# Variants of a minibinder against a bacterial cell division inhibitor

Our target is a bacterial cell division inhibitor.

Here is its sequence: MYYQFKREQILKTDINTIWKFASSPENLKIITPDYMNFKITTKDLKKSIYPGMIITYSVSPVFNFPMNWVTEITCVKDREYFVDVQKMGPYKMWHHQHFFEKKNQNILMTDIVTYIPPFGILGSIANIILIEKKLKAIFDYRENKMNLIFNN

And here is the minibinder we start from: RALETVEQQRAMVEAVLAFLPDDEELRRIARELRAIFEEARELLEADPDPDEERLEEIRERRDRALRRLLRKAERYVRENQ

Every structure and outcome we discuss is a computed prediction, not a measurement.

## D63N

We begin with D63N, taking the starting design as our template. Should this edit be adopted, the target is predicted to be held far more weakly. D63 sits in the binder's third helix, against target I121. Asparagine is nearly the same size but has no charge, and with it the binder cannot be placed reliably on the target. The charge may matter, although a contact with isoleucine does not explain why.

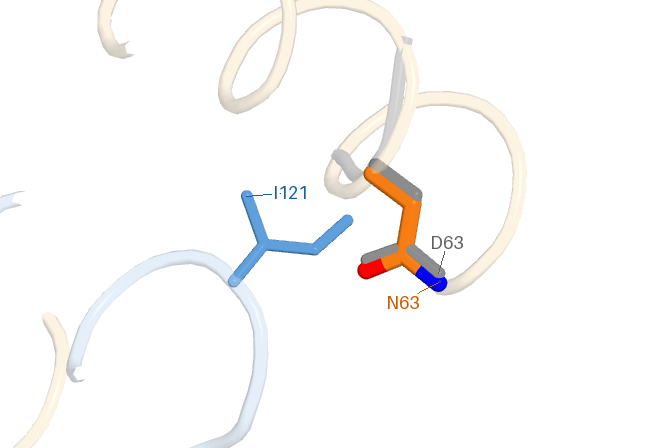
D63N beside target I121, overlaid on the template's pose, with the old side chain in gray, the new one in orange and the target in blue. These views use one predicted model apiece and draw its polar contacts as dashes; the text follows the consensus of the predictions, so the two can differ.

## L66M

For L66M, the model's output is greatly impaired binding. Binder L66, also in helix 3, lies against target I121, L122 and I125, and with methionine there is no dependable bound structure. Both side chains are hydrophobic, so we can infer that this spot may need the branched shape of leucine as well as its nonpolar character.

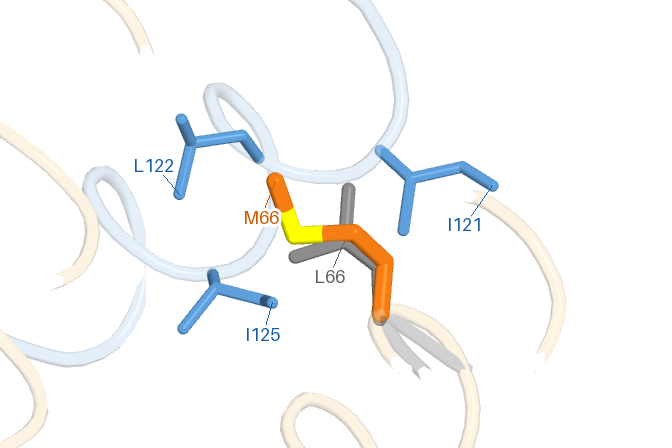
L66M overlaid on the template's pose, with target I121, L122 and I125.

## Q9L

Now we cross to helix 1. What Q9L produces is much weaker predicted binding. The binder's glutamine rests on target F119 and L122, and you might think leucine would suit those nonpolar partners. Yet the variant's position on the target is uncertain, and the old contacts offer no clear reason.

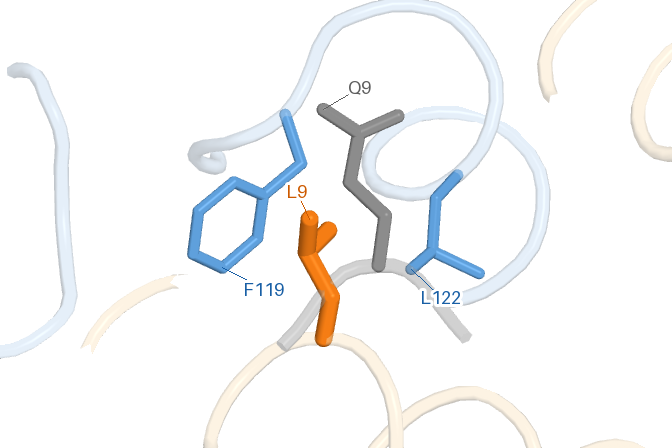
Q9L with target F119 and L122.

## A73F

Should we adopt A73F, we can expect a far weaker hold on the target. Binder A73, in helix 3, meets target I128 and I129 with only a methyl group for a side chain. Phenylalanine yields no convincing complex, plausibly because its ring is too large for a place where the two proteins come so close.

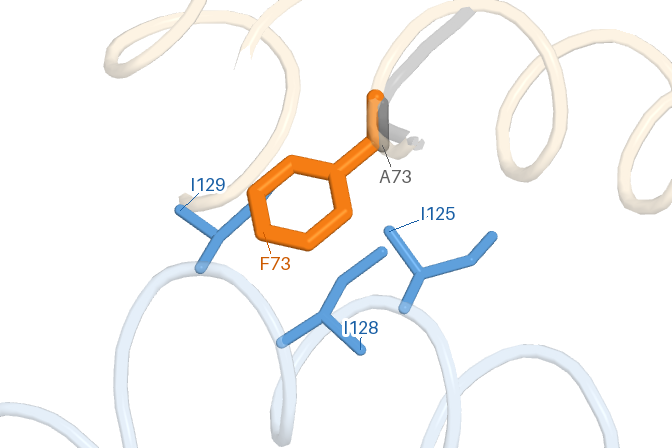
A73F superimposed on the template's pose, with target I125, I128 and I129.

## L69I/L70E

For the pair L69I/L70E, the model reports impaired binding. In the template's third helix, L69 touches target I125, and L70 touches target I121 and I125. The variant gives us no trustworthy contacts to compare. A carboxylate beside isoleucines could be costly, and so could the altered branching at position 69, but we cannot separate the two.

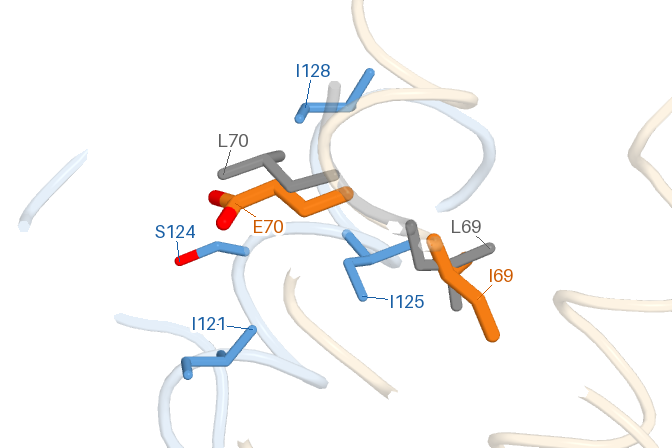
L69I/L70E with target I121, S124, I125 and I128.

## Q9W

What Q9W gives us, in the prediction, is far weaker binding. Where the binder's glutamine lies on target F119 and L122, tryptophan leaves the docking unresolved. Since an aliphatic and an aromatic replacement both fare badly, the slim shape or polar tip of glutamine may be useful here.

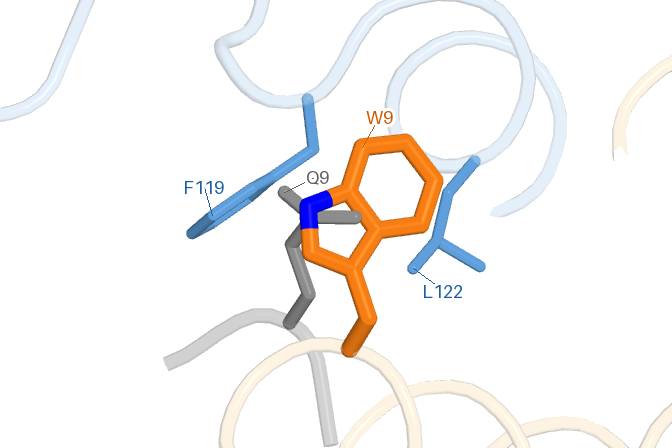
Q9W beside target F119 and L122.

## V16R

If we take V16R, the target is expected to be held much more weakly. Binder V16, in helix 1, contacts target I125. Arginine brings a long, charged side chain to that nonpolar surface, and no well-defined complex emerges. Crowding and the cost of burying a charge are both reasonable explanations.

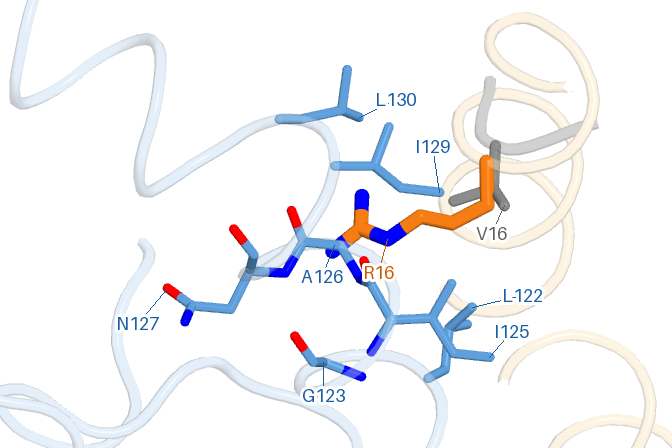
V16R overlaid on the template's pose, with target residues including L122, I125, A126, I129 and L130.

## L70A

The computed result for L70A is impaired binding. This time we can see what changes: the binder's alanine still reaches target I125 but gives up I121, and binder A73 loses its contact with target I128. The bulk of leucine seems to help seat this stretch of helix 3.

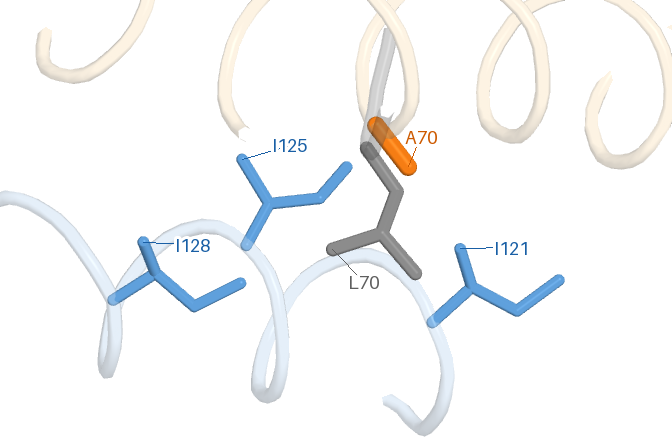
L70A with target I121, I125 and I128.

## A73V

What A73V produces is essentially unaltered predicted binding. Valine keeps alanine's contacts with target I128 and I129, while binder V16 picks up target L130. Position 73 apparently has room for a modest enlargement, though not for phenylalanine. The added contact brings no clear benefit, so the template keeps alanine.

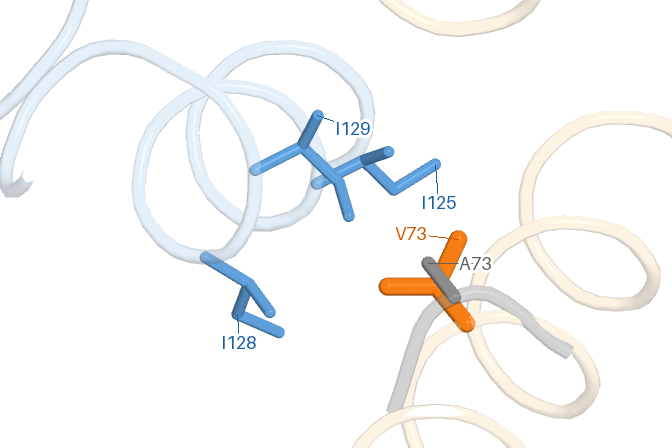
A73V beside target I125, I128 and I129.

## L69M

Should L69M be adopted, the target is predicted to be held more tightly. The binder's methionine lies against target I125, just as leucine does, so a new partner cannot explain the gain. Perhaps the flexible chain fits that isoleucine more closely. Notice that the same exchange is very costly at position 66, only a turn away. We carry L69M forward in the template.

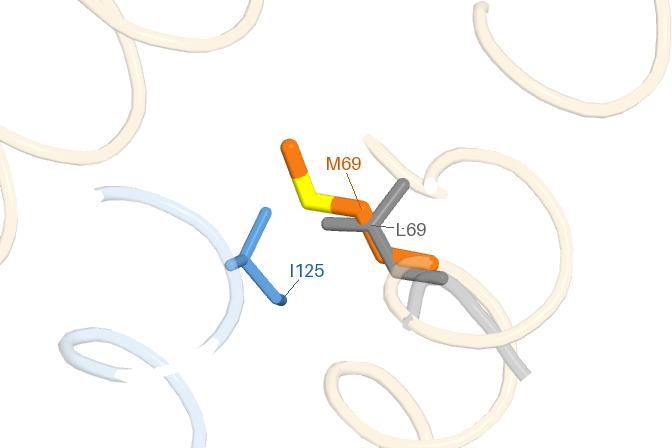
L69M with target I125.

## D63W

With D63W on this new template, the model returns severely impaired binding. The binder's aspartate contacts target I121, whereas the tryptophan variant has no reliable placement. Tryptophan and asparagine differ greatly in size, but both remove the negative charge, which adds to our suspicion that the carboxylate matters.

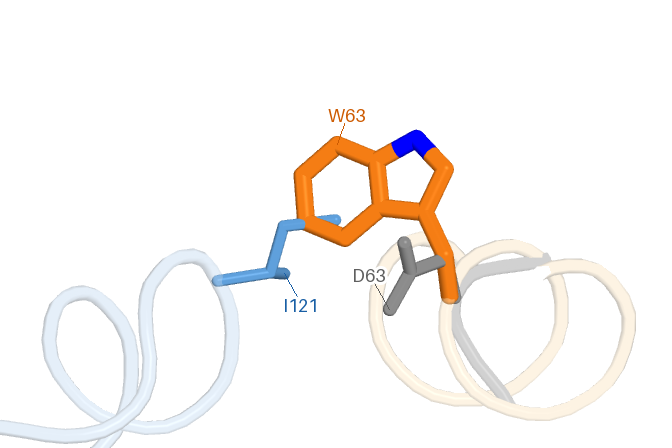
D63W superimposed on the template's pose, beside target I121.

## L70I

What L70I yields is far weaker modelled binding. Binder L70 spans target I121 and I125, but with its isomer we cannot say where the binder sits. Isoleucine branches closer to the backbone, which changes its reach and suits a helix less well. Hydrophobicity alone appears not to be enough here.

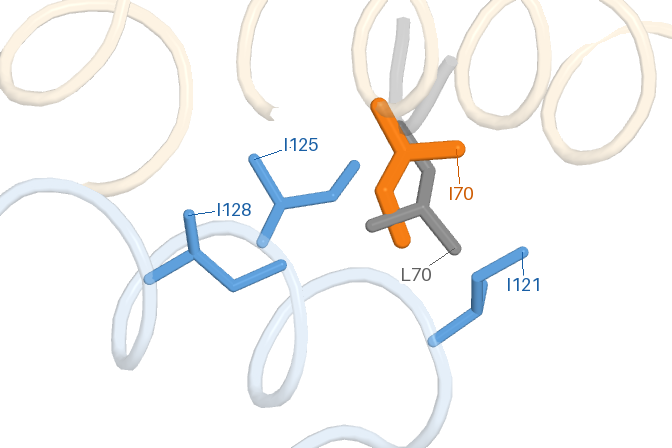
L70I with target I121, I125 and I128.

## R1S/E74R

If we adopt R1S/E74R, we can expect a tighter hold on the target. Position 1, at the binder's N terminus, makes no lasting target contact as either residue. Position 74, in helix 3, only grazes target I128 before and after, and binder T5 actually loses its contact with target F119. So the contacts do not explain the gain. The redistribution of charge may help, but we cannot credit either edit alone. Both enter the template.

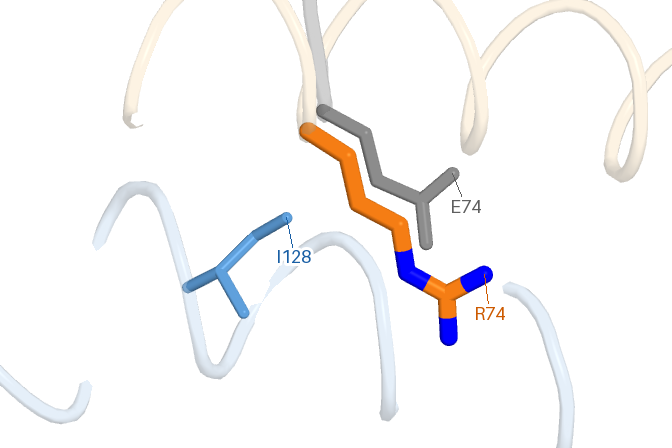
E74R beside target I128.

## M69K

For M69K, the model's output is sharply impaired binding. The binder's methionine covers target I125, and lysine leaves us without a credible complex. Both side chains are long and flexible, so the likely trouble is the charged end of lysine beside a nonpolar partner.

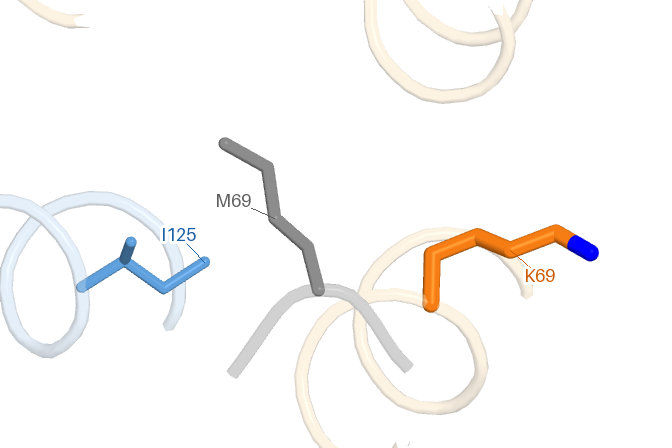
M69K overlaid on the template's pose, with target I125.

## A18E

What A18E produces, as computed, is about the same binding. Binder A18, in helix 1, has no consistent contact with the target, and the longer glutamate just brushes target F63. This looks like a peripheral position where a charge can stay in water. We leave A18 in the template.

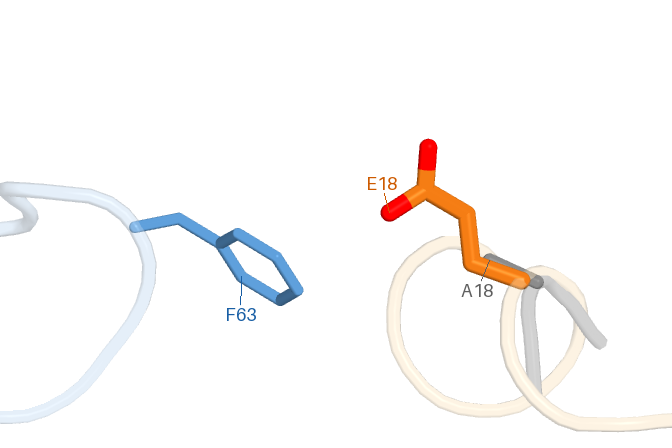
A18E with target F63.

## Q9L/L70S

Should Q9L/L70S be adopted, the predicted hold on the target becomes far weaker. In the template, Q9 meets target F119 and L122, and L70 now meets target I121, S124 and I125. With both replaced, the bound arrangement is uncertain. We have seen Q9L do harm alone on an earlier template, and small, polar serine probably sacrifices leucine's packing, but this variant cannot tell us each edit's share.

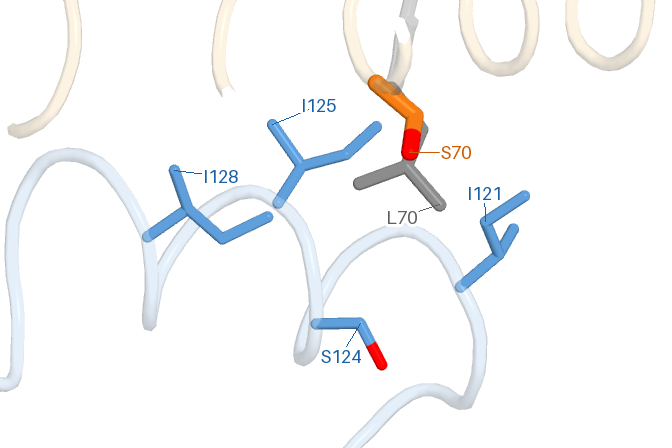
L70S with target I121, S124, I125 and I128.

## V13A

For V13A, the model reports practically unaltered binding. Alanine, in helix 1, preserves valine's contact with target L122. Elsewhere, binder V16 gains a contact with target I125 that the current template lacks, while binder L70 loses target S124. These shifts may offset each other, and the template keeps V13.

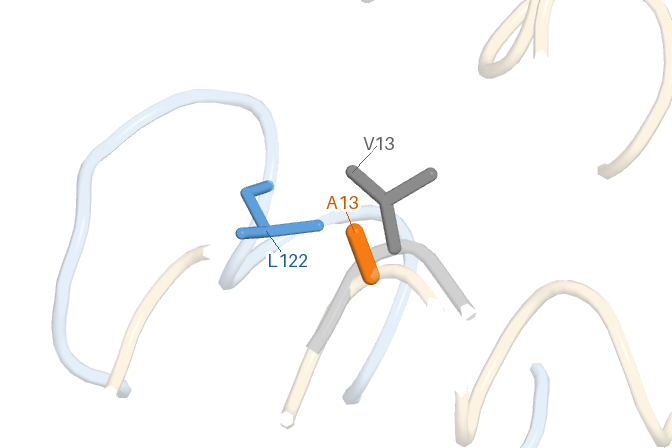
V13A beside target L122.

## F19H

What F19H brings is tighter predicted binding. At the end of the binder's first helix, phenylalanine touches target I129 and L130, whereas histidine touches only L130. A smaller, more polar ring may suit this edge of the interface, although the contacts alone do not account for the improvement. F19H joins the template.

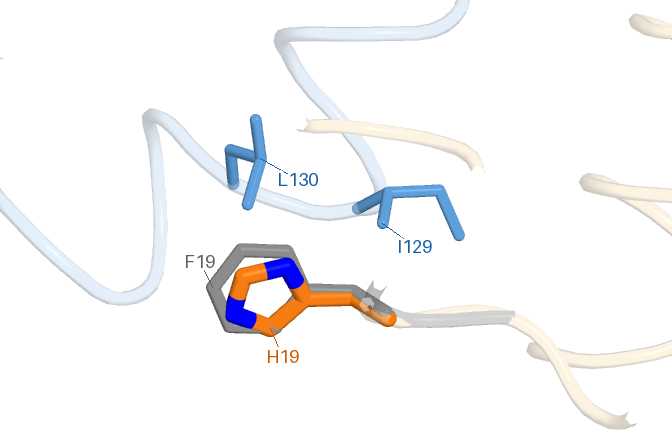
F19H with target I129 and L130.

## H19Y/L70P

If we take H19Y/L70P, the target is expected to be held far more weakly. The template's H19 rests on target L130, and its L70 on target I121, S124 and I125, but the variant cannot be positioned with any assurance. Proline lacks the backbone NH that a helix uses for hydrogen bonding and may distort helix 3, while tyrosine puts a larger ring back at position 19. Either could contribute, and we keep neither.

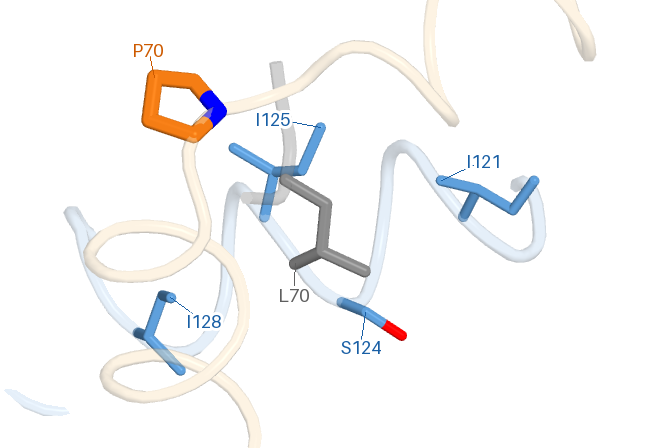
L70P superimposed on the template's pose, with target I121, S124, I125 and I128.

## R1S/F19H/L69M/E74R

Our best design overall carries R1S/F19H/L69M/E74R. Its predicted binding is far better than that of the starting design, and its interface is modelled with confidence.

Here is its sequence: SALETVEQQRAMVEAVLAHLPDDEELRRIARELRAIFEEARELLEADPDPDEERLEEIRERRDRALRRMLRKARRYVRENQ

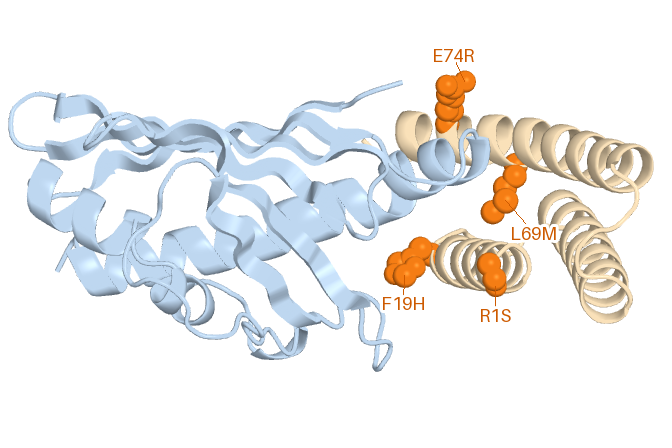
The whole final complex, with the target in pale blue, the binder in pale orange and the side chains changed by R1S/F19H/L69M/E74R as orange spheres.

So what does this target want from a binder? It offers a largely hydrophobic stretch from F119 to L130, and the predictions favor covering it with two closely fitted helices. Along binder helix 1, T5, Q8, Q9 and M12 gather around target F119, with the T5 contact present again in the final design. Binder Q9, M12 and V13 meet target L122, and binder V16 lies against target I125, A126, I129 and L130, with binder L20 also reaching I129. On this side, the predictions favor glutamine at 9, a small nonpolar residue at 13, valine over arginine at 16, and histidine over phenylalanine at 19.

Along binder helix 3, D63, L66, R67 and L70 surround target I121. Binder L66, M69 and L70 cover target I125, and binder A73 and V77 meet target I128. Here the predictions favor aspartate at 63, leucine at 66 and 70, methionine at 69, and alanine or valine at 73. They also favor serine at 1 and arginine at 74 as a pair, though neither carries the interface.

The predictions argue against a positive charge at binder position 16 or 69, a bulky ring at 9, 63 or 73, and a shortened side chain at 70. They also warn us against assuming that a conservative edit is safe, since D63N, L66M and L70I each bring a large loss in predicted binding.